# Shaping a nanobody against the esterase Rv1847/MT1895

The starting design is a nanobody (VHH) lying across a helical surface and neighbouring strands of the bacterial esterase Rv1847/MT1895.

Target sequence: MGGLAAAASAAGIVNGGVYCTIIETLASVGGGVWFGDRGHVVGVNNNTDFLRAVREGSLRGVATPIHQGRSQQLWQVQITDEQDRLVARGQVRLQNLTADGAAKA

Starting binder: EVQLVESGGGLVQAGGSLRLSCAASGFTVSTNPMTWYRQAPGKEREWVAAIFSEGVTLYADSVKGRFTISRDNSKNTVYLQMNSLKPEDTAVYYCNVFIRYEDGPTYQYWGQGTQVTVSS

Co-folded model of the target and the binder:
């Protein structure tokens, strides 16, 4: 069980800043689940592209791991509309922190 | 400084309802993403729902249509209304916040959790 795809739905109008936050949250959920009881993850970089304007309707986000290492993870998140069109995408780098809160070397 | 206190858990029969509360201090719930997670014994932690600054909400597919996340900014509190509860919803429920300090990392803060037990 190496990676985790997470799916979620949103309703309402979403501005660009909210996409960044949604993408970071989904990546952190996926990365946190993968890291499990070893500790926690923190977001250390977020690069998000806004591709389509969305005024109304449901959205679906899918987080997919690109790299899951001892110290860091890289996740891709794609946000699609009800017609499966890509409305935003981002990459999020996560730092793995051990159960005592220290970053892994 | 950052503190999250969950409450409202308990024992309920399948089909029943519960409302969980997460009282926050040290930050403002209206400007930070707030989430609920749950963890059943022997299982991996599962994300449940999120609410974002503009009121956008997201739900895991397993709870969509049954659970509603909301907030009361005047009480700095986030809620999880859980309806049509099933035995598989049995878990400890945790409140979580994502805080980004300017150009620094995004940190997560957790509450202690509140137990929800759904009997058949």
């Amino acid at each position: 069980m190496g990676g985790l795809a997470a799916a979620a739905s949103a309703a309402g109008i979403v501005n660009g800043g909210v996409y960044c936050t949604i993408i970071e949250t989904l990546a952190s959920v996926g990365g946190g689940v993968w890291f499990g009881d070893r500790g926690h993850v923190v977001g250390v970089n977020n690069n998000t592209d806004f591709l389509r304007a969305v005024r109304e309707g449901s959205l679906r986000g899918v987080a997919t791991p690109i790299h899951q290492g001892r110290s860091q993870q890289l996740w891709q998140v794609q946000i699609t509309d009800e017609q499966d069109r890509l409305v935003a995408r981002g990459q999020v780098r996560l730092q793995n922190l051990t159960a005592d809160g220290a970053a892994k070397a | 400084e950052v503190q999250l206190v969950e409450s409202g858990g308990g024992l309920v029969q399948a089909g029943g309802s519960l409302r969980l509360s997460c009282a926050a201090s040290g930050f403002t719930v209206s400007t930070n993403p707030m989430t609920w997670y749950r963890q059943a014994p022997g299982k991996e932690r599962e994300w449940v729902a999120a609410i974002f600054s503009e009121g956008v909400t997201l739900y895991a597919d397993s709870v969509k249509g049954r659970f509603t996340i909301s907030r009361d900014n005047s009480k700095n509190t986030v809620y999880l209304q859980m309806n049509s509860l099933k035995p598989e919803d049995t878990a400890v429920y945790y409140c979580n916040v994502f805080i980004r300090y300017e150009d620094g990392p995004t940190y997560q803060y957790w509450g202690q959790g509140t137990q929800v037990t759904v009997s058949s």

The binder's CDR2 loop covers target V18, T21, I22 and T25, while its CDR3 loop reaches target E24 and the strand around G43. In the binder's framework, Y37 and W47 rest on target V29, and D61 forms a salt bridge with target R60.

Numbering is sequential along each chain, and all mutations are in the binder. Each trial is compared with the parent sequence, the best design so far. All structures and binding effects are computed estimates that experiments would have to confirm.

## Trial 1: E54L

E54, in CDR2, rests against target V18. True or false: E54L changes predicted binding very little?

True, and the parent sequence stays. Leucine also meets V18, although the pose shifts, suggesting that the negative charge is dispensable.

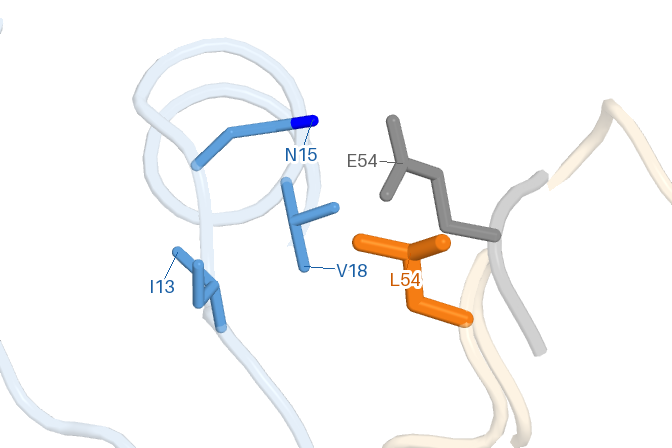
E54L beside target I13, N15 and V18, with the old side chain gray, the new one orange and target residues blue. These views use one predicted model apiece and draw its polar contacts as dashes; some don't hold up in repeat predictions, and the text doesn't count them.

## Trial 2: E54I, L58S, Y59I, F98T

E54 touches target V18, L58 sits on target A8, and Y59 grazes that strand. In CDR3, F98 covers target T25 and S28. Do these mutations enhance predicted binding?

No, they greatly reduce it, leaving no reliable pose. Shrinking L58 and F98 to polar residues may remove useful hydrophobic packing.

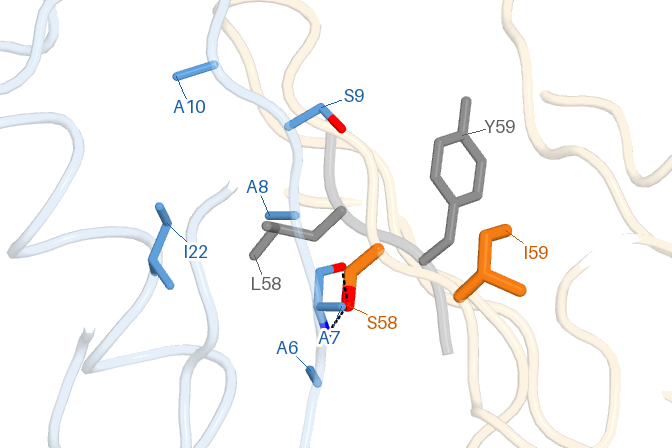
L58S and Y59I near target A7, A8 and I22.

## Trial 3: T106K

T106, in CDR3, presses against and hydrogen-bonds to target E24, while its backbone pairs with target G43. How does T106K change predicted affinity?

It falls. Lysine forms a salt bridge with E24, but the close packing and backbone hydrogen bond disappear. An attractive charge apparently cannot replace that fit.

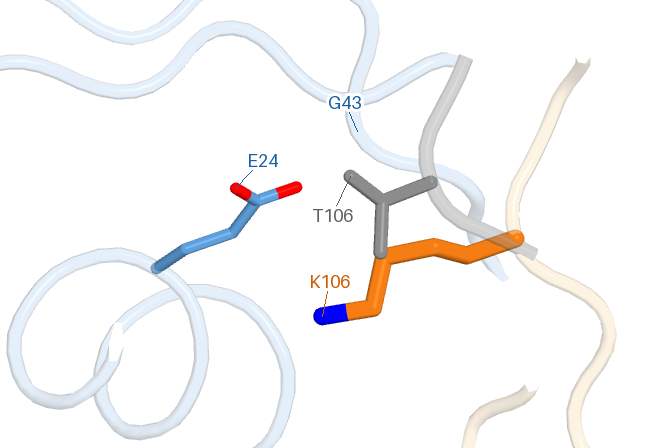
T106K beside target E24 and G43.

## Trial 4: T35Y, F52Y, E54A, T57D

F52 covers target T21, I22 and T25, and E54 meets target V18. T35, in CDR1, skims target T25, as T57 does target S9. Do these mutations reduce predicted affinity?

Yes, sharply, and no dependable complex emerges. Bulk at 35 or charge at 57 could be responsible, but neither is tested alone.

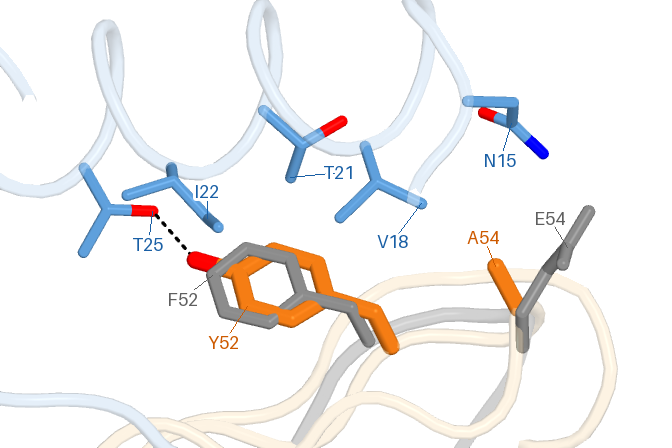
F52Y and E54A near target V18, T21, I22 and T25.

## Trial 5: P105N

P105, in CDR3, only brushes the target strand from V42 to V44. Is the P105N variant expected to bind worse?

No, better, and it becomes the parent sequence. Asparagine settles against V42. Removing proline's rigid ring may let the loop follow the strand more closely.

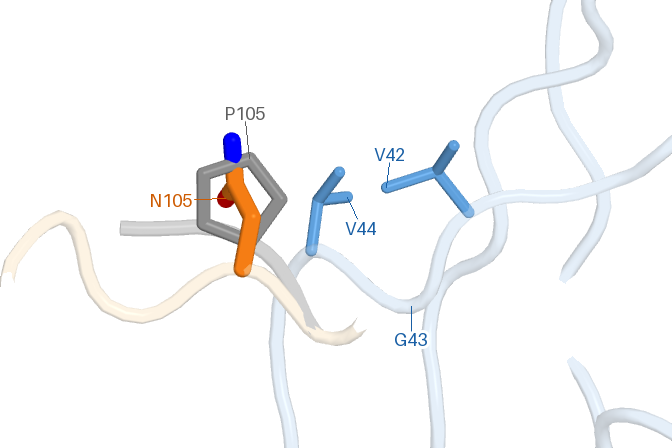
P105N beside target V42, G43 and V44.

## Trial 6: F52Y, E54T, V56G, Y59P

F52 lies on the target helix, E54 now hydrogen-bonds to target N15, V56 touches target V18, and Y59 grazes target A6 and A7. Is the mutations' predicted effect on affinity positive, negative or null?

Strongly negative, with no convincing placement. Glycine removes a packing side chain, and proline may distort the backbone facing the target strand.

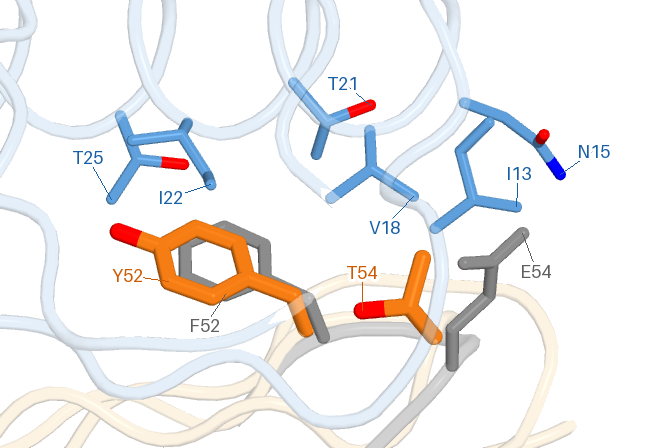
F52Y and E54T laid onto the earlier design's pose, near target N15, T21, I22 and T25.

## Trial 7: F52Y, S53L, T57A, L58M

F52 covers target T21, I22 and T25, and L58 contacts target A8 and L26. S53 skims target V18, and T57 skims target A7 to S9. True or false: these mutations hardly change predicted binding?

False; it improves, and this variant becomes the parent sequence. Y52 keeps the ring's contacts and hydrogen-bonds to T25, while M58 spreads over target A6, A7, A8 and I22. L53 and A57 remain peripheral. Binder P33 gains contact with T25, and T106 loses its hydrogen bond to target E24. Flexible methionine may suit the space between strand and helix, though this trial cannot apportion credit.

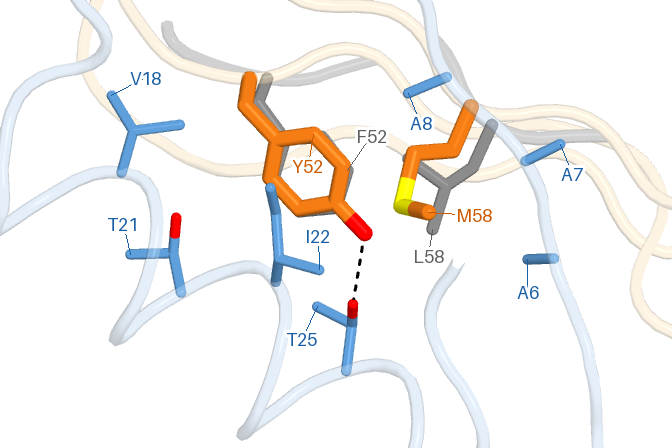
L58M and F52Y near target A6, A7, A8, I22 and T25.

## Trial 8: Y52L, Y59F, N105Y, T106K

Y52 hydrogen-bonds to target T25, and N105 touches target V42. The backbones of Y59 and T106 pair with target A7 and G43, respectively. Do these mutations enhance modelled binding?

No, they weaken it greatly. The pose shifts, L52 lacks the bond to T25, and Y105 scarcely reaches V42. F59 keeps its backbone bond, but K106 again trades its own for a salt bridge with target E24. The losses probably add up.

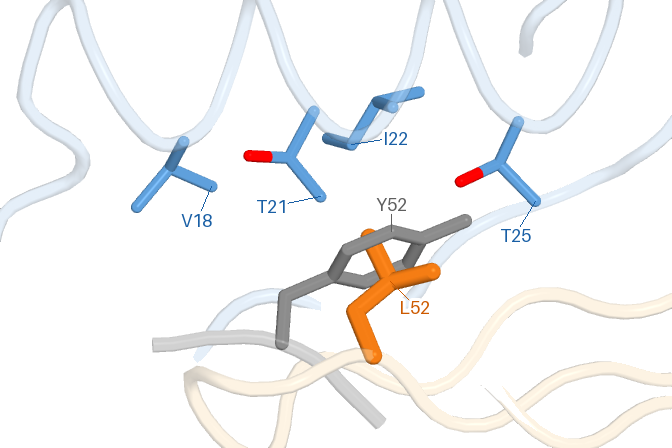
Y52L beside target V18, T21, I22 and T25.

## Trial 9: M58I, F98H, G104L, N105L

M58 bridges the target's alanine-rich strand and I22, while F98 covers target T25 and S28. G104 brushes target G43 and V44, and N105 meets target V42. What do these mutations do to predicted affinity?

It falls steeply, and the binder's position becomes uncertain. Branched isoleucine may fit poorly at 58, and histidine offers a less hydrophobic ring at 98.

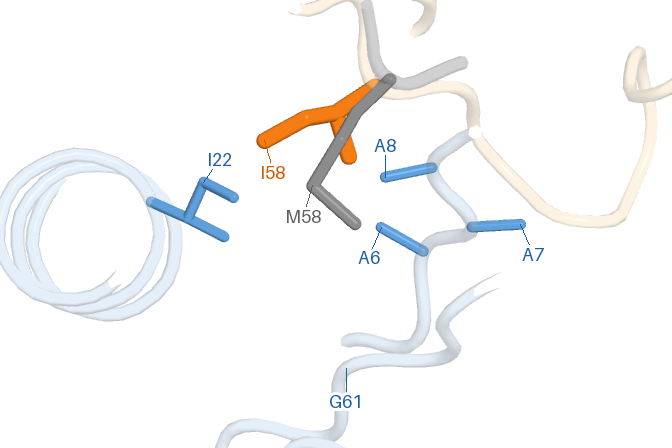
M58I near target A6, A7, A8 and I22.

## Trial 10: Y52Q, M58P, N105Y, Y109R

Y52 and M58 both reach target I22, N105 touches target V42, and Y109, in CDR3, rests on target A105. Do these mutations reduce computed affinity?

Yes, severely, with no trustworthy pose. Losing the ring at 52 and constraining the backbone with proline at 58 are plausible causes.

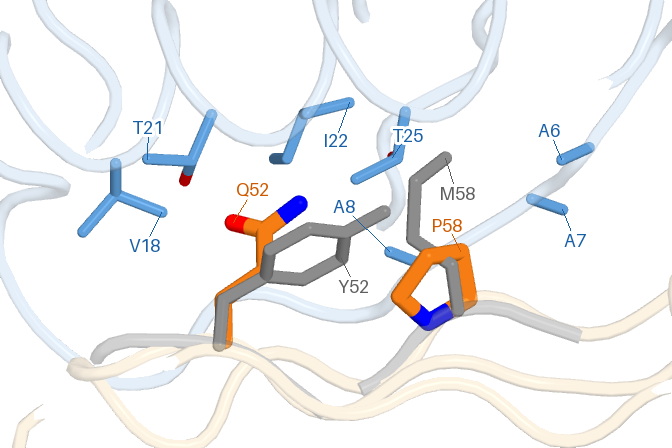
Y52Q and M58P laid onto the earlier design's pose, near target A7, A8, I22 and T25.

## Trial 11: Y52S, L53W, E54T, N105Y

Y52 lies on the target helix and N105 on target V42. L53 grazes target V18, and E54 now only skims target I13 and N15. Is this variant predicted to bind worse?

Yes, far worse, and it cannot be placed reliably. Serine is probably too small to cover the helix, though the added bulk at 53 and 105 may also matter.

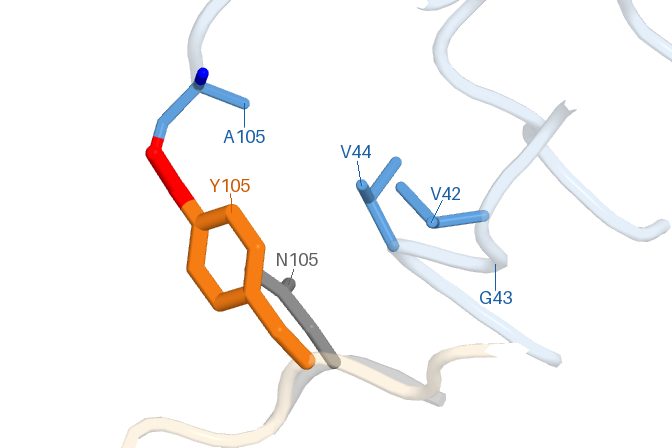
N105Y near target V42, G43, V44 and A105.

## Trial 12: L53M, A57G, N105V, Y107F

L53 lightly touches target V18, as A57 does target A7 to S9. N105 and Y107 both lean on target V42. Is the mutations' effect on predicted affinity positive, negative or null?

Negative. Yet V105 and F107 keep contact with V42, and M53 packs more closely against V18. The contacts do not explain the decline.

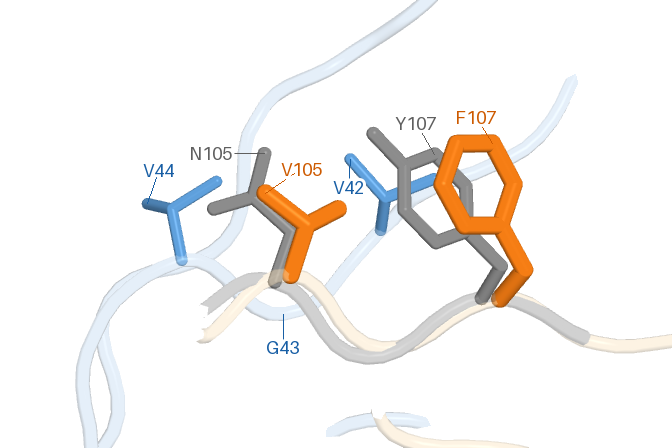
N105V and Y107F beside target V42, G43 and V44.

## Trial 13: Y52F

Y52 covers target T21, I22 and T25, hydrogen-bonding to the last. True or false: removing its hydroxyl with Y52F changes predicted binding very little?

True, so the parent sequence keeps tyrosine. Phenylalanine preserves the packing without the hydrogen bond. Binder P33 loses contact with T25, while T106 regains its bond to target E24. The ring seems to matter more than the hydroxyl.

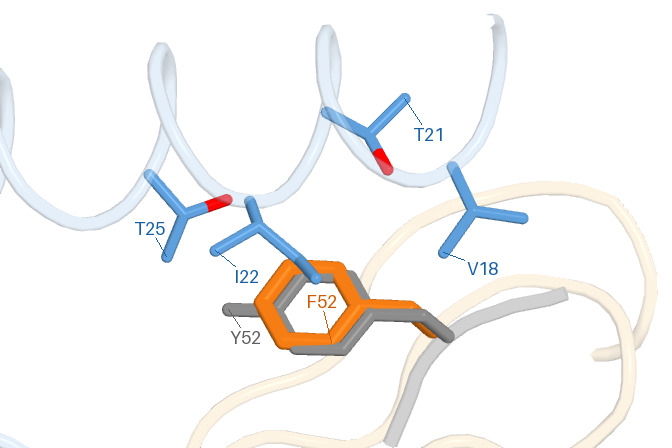
Y52F beside target V18, T21, I22 and T25.

## Trial 14: A57K, M58L, N105S, T106P

A57 borders the target strand that M58 covers. N105 meets target V42, and T106 touches target E24 and pairs with target G43. Do these mutations enhance predicted binding?

No, they reduce it drastically, and no clear pose remains. Proline cannot donate a backbone hydrogen bond, which may disrupt the pairing, but the other mutations could contribute too.

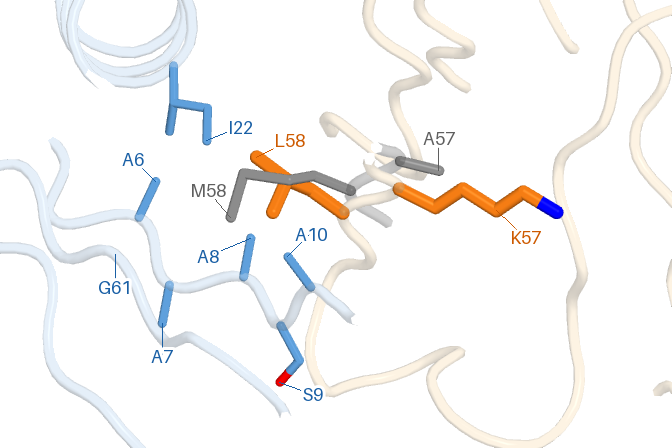
M58L and A57K near target A7, A8, S9 and I22.

## Trial 15: Y52F, F98W, T106Y, Q108S

Y52 and F98 share target T25, T106 contacts target E24 and G43, and Q108 grazes target S28 and V41. How does predicted affinity respond to these mutations?

It drops sharply, leaving the binding mode unresolved. Since Y52F alone changes little, suspicion falls on CDR3, where larger rings may crowd the helix.

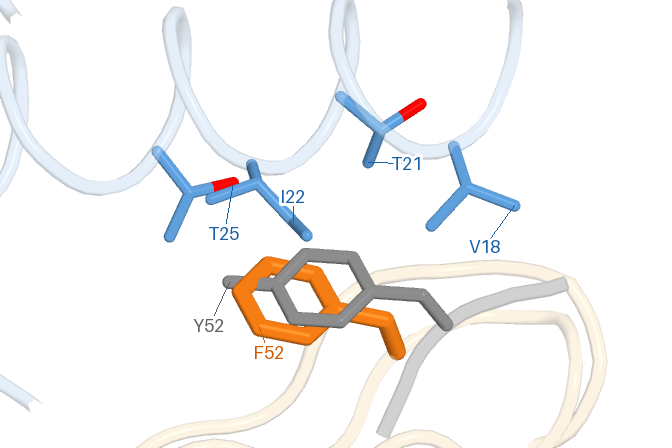
Y52F near target V18, T21, I22 and T25.

## Trial 16: V56F, A57I, M58V, Y59L

V56 rests on target V18. Along the target's alanine-rich strand, A57 makes glancing contact, M58 lies flush, and Y59 pairs its backbone with A7. Do these mutations reduce expected affinity?

Yes, greatly, and no credible complex forms. Isoleucine and valine branch close to the backbone, which may spoil the fit at 57 and 58.

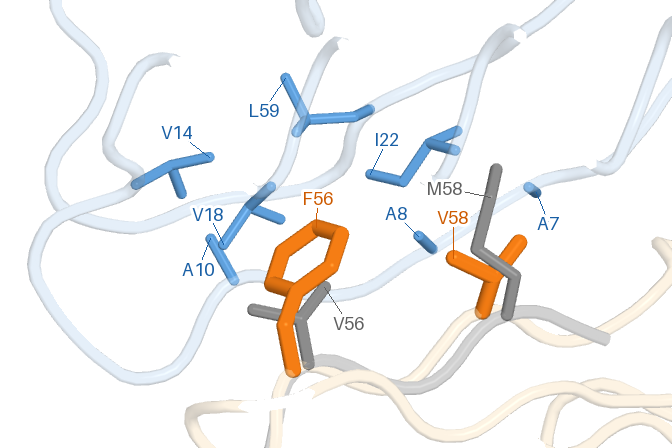
M58V and V56F near target A7, A8, V18 and I22.

## Trial 17: M58L

M58 contacts target A6, A7, A8 and I22. Is M58L, which restores the starting residue, predicted to bind worse?

Yes, far worse, with no reliable pose. Methionine's unbranched reach probably contributes to the gain in trial 7. Leucine does allow a pose in the starting design, so this dependence appears tied to the surrounding mutations.

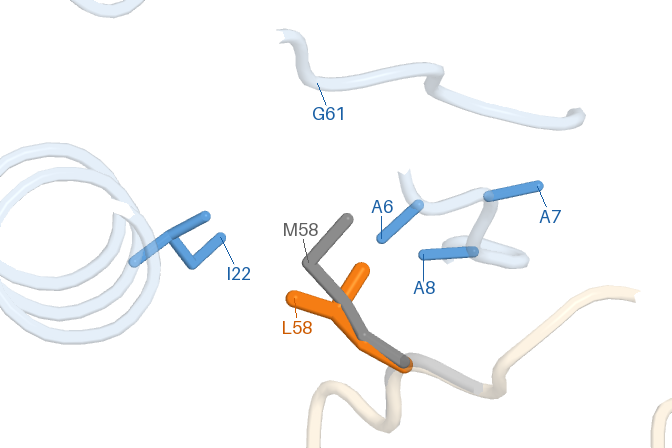
M58L beside target A6, A7, A8 and I22.

## Trial 18: A57I

A57 only brushes target A7, A8 and S9. Is the predicted effect of A57I on affinity positive, negative or null?

Strongly negative. Isoleucine merely grazes target A6 and A7, while binder Y59 loses its backbone bond to A7 and binder K64 loses its packing there. T106 regains its hydrogen bond to target E24, evidently without compensating. The bulkier residue may push its neighbours off the strand.

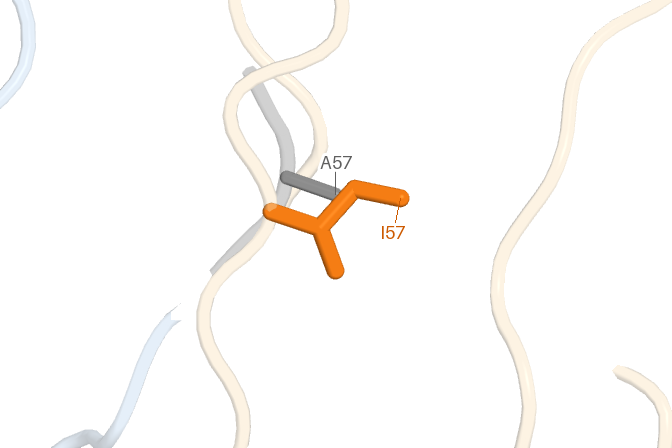
A57I, with no target residue close enough to be drawn.

## Which design comes out best?

The trial 7 design, carrying F52Y, S53L, T57A, L58M and P105N, is predicted to bind far better than the start. Confidence in its modelled interface is moderate.

Final sequence: EVQLVESGGGLVQAGGSLRLSCAASGFTVSTNPMTWYRQAPGKEREWVAAIYLEGVAMYADSVKGRFTISRDNSKNTVYLQMNSLKPEDTAVYYCNVFIRYEDGNTYQYWGQGTQVTVSS

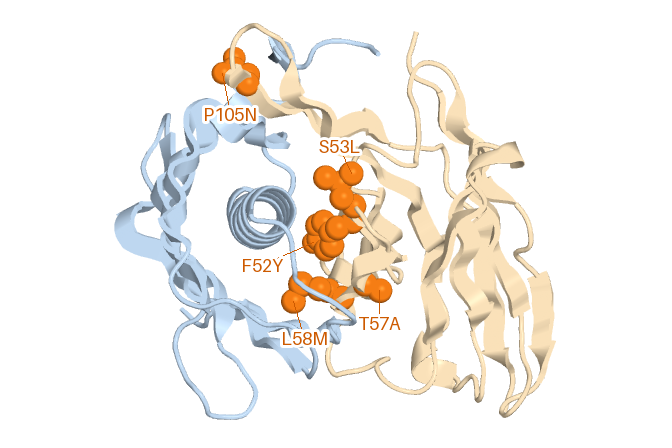
The whole final complex, with the target pale blue, the binder pale orange and side chains that differ from the start as orange spheres.

## What does this target want from a binder?

In CDR2, the predictions favor tyrosine or phenylalanine at 52 over the target helix, flexible methionine at 58 between helix and strand, and small alanine at 57, which appears to let binder Y59 pair with target A7. In CDR3, they favor asparagine over proline at 105, and threonine at 106 with its backbone bonded to target G43.

Binder V56 and F98 supply hydrophobic contact, though neither is mutated alone. The framework contacts of Y37, W47 and D61 persist but go untested.

The predictions argue against lysine at 106, isoleucine at 57 and, in the final design, leucine at 58. Variants without a ring at 52 also fare poorly, although always alongside other mutations. Overall, close fit and backbone pairing seem to count for more than an extra salt bridge or side-chain hydrogen bond.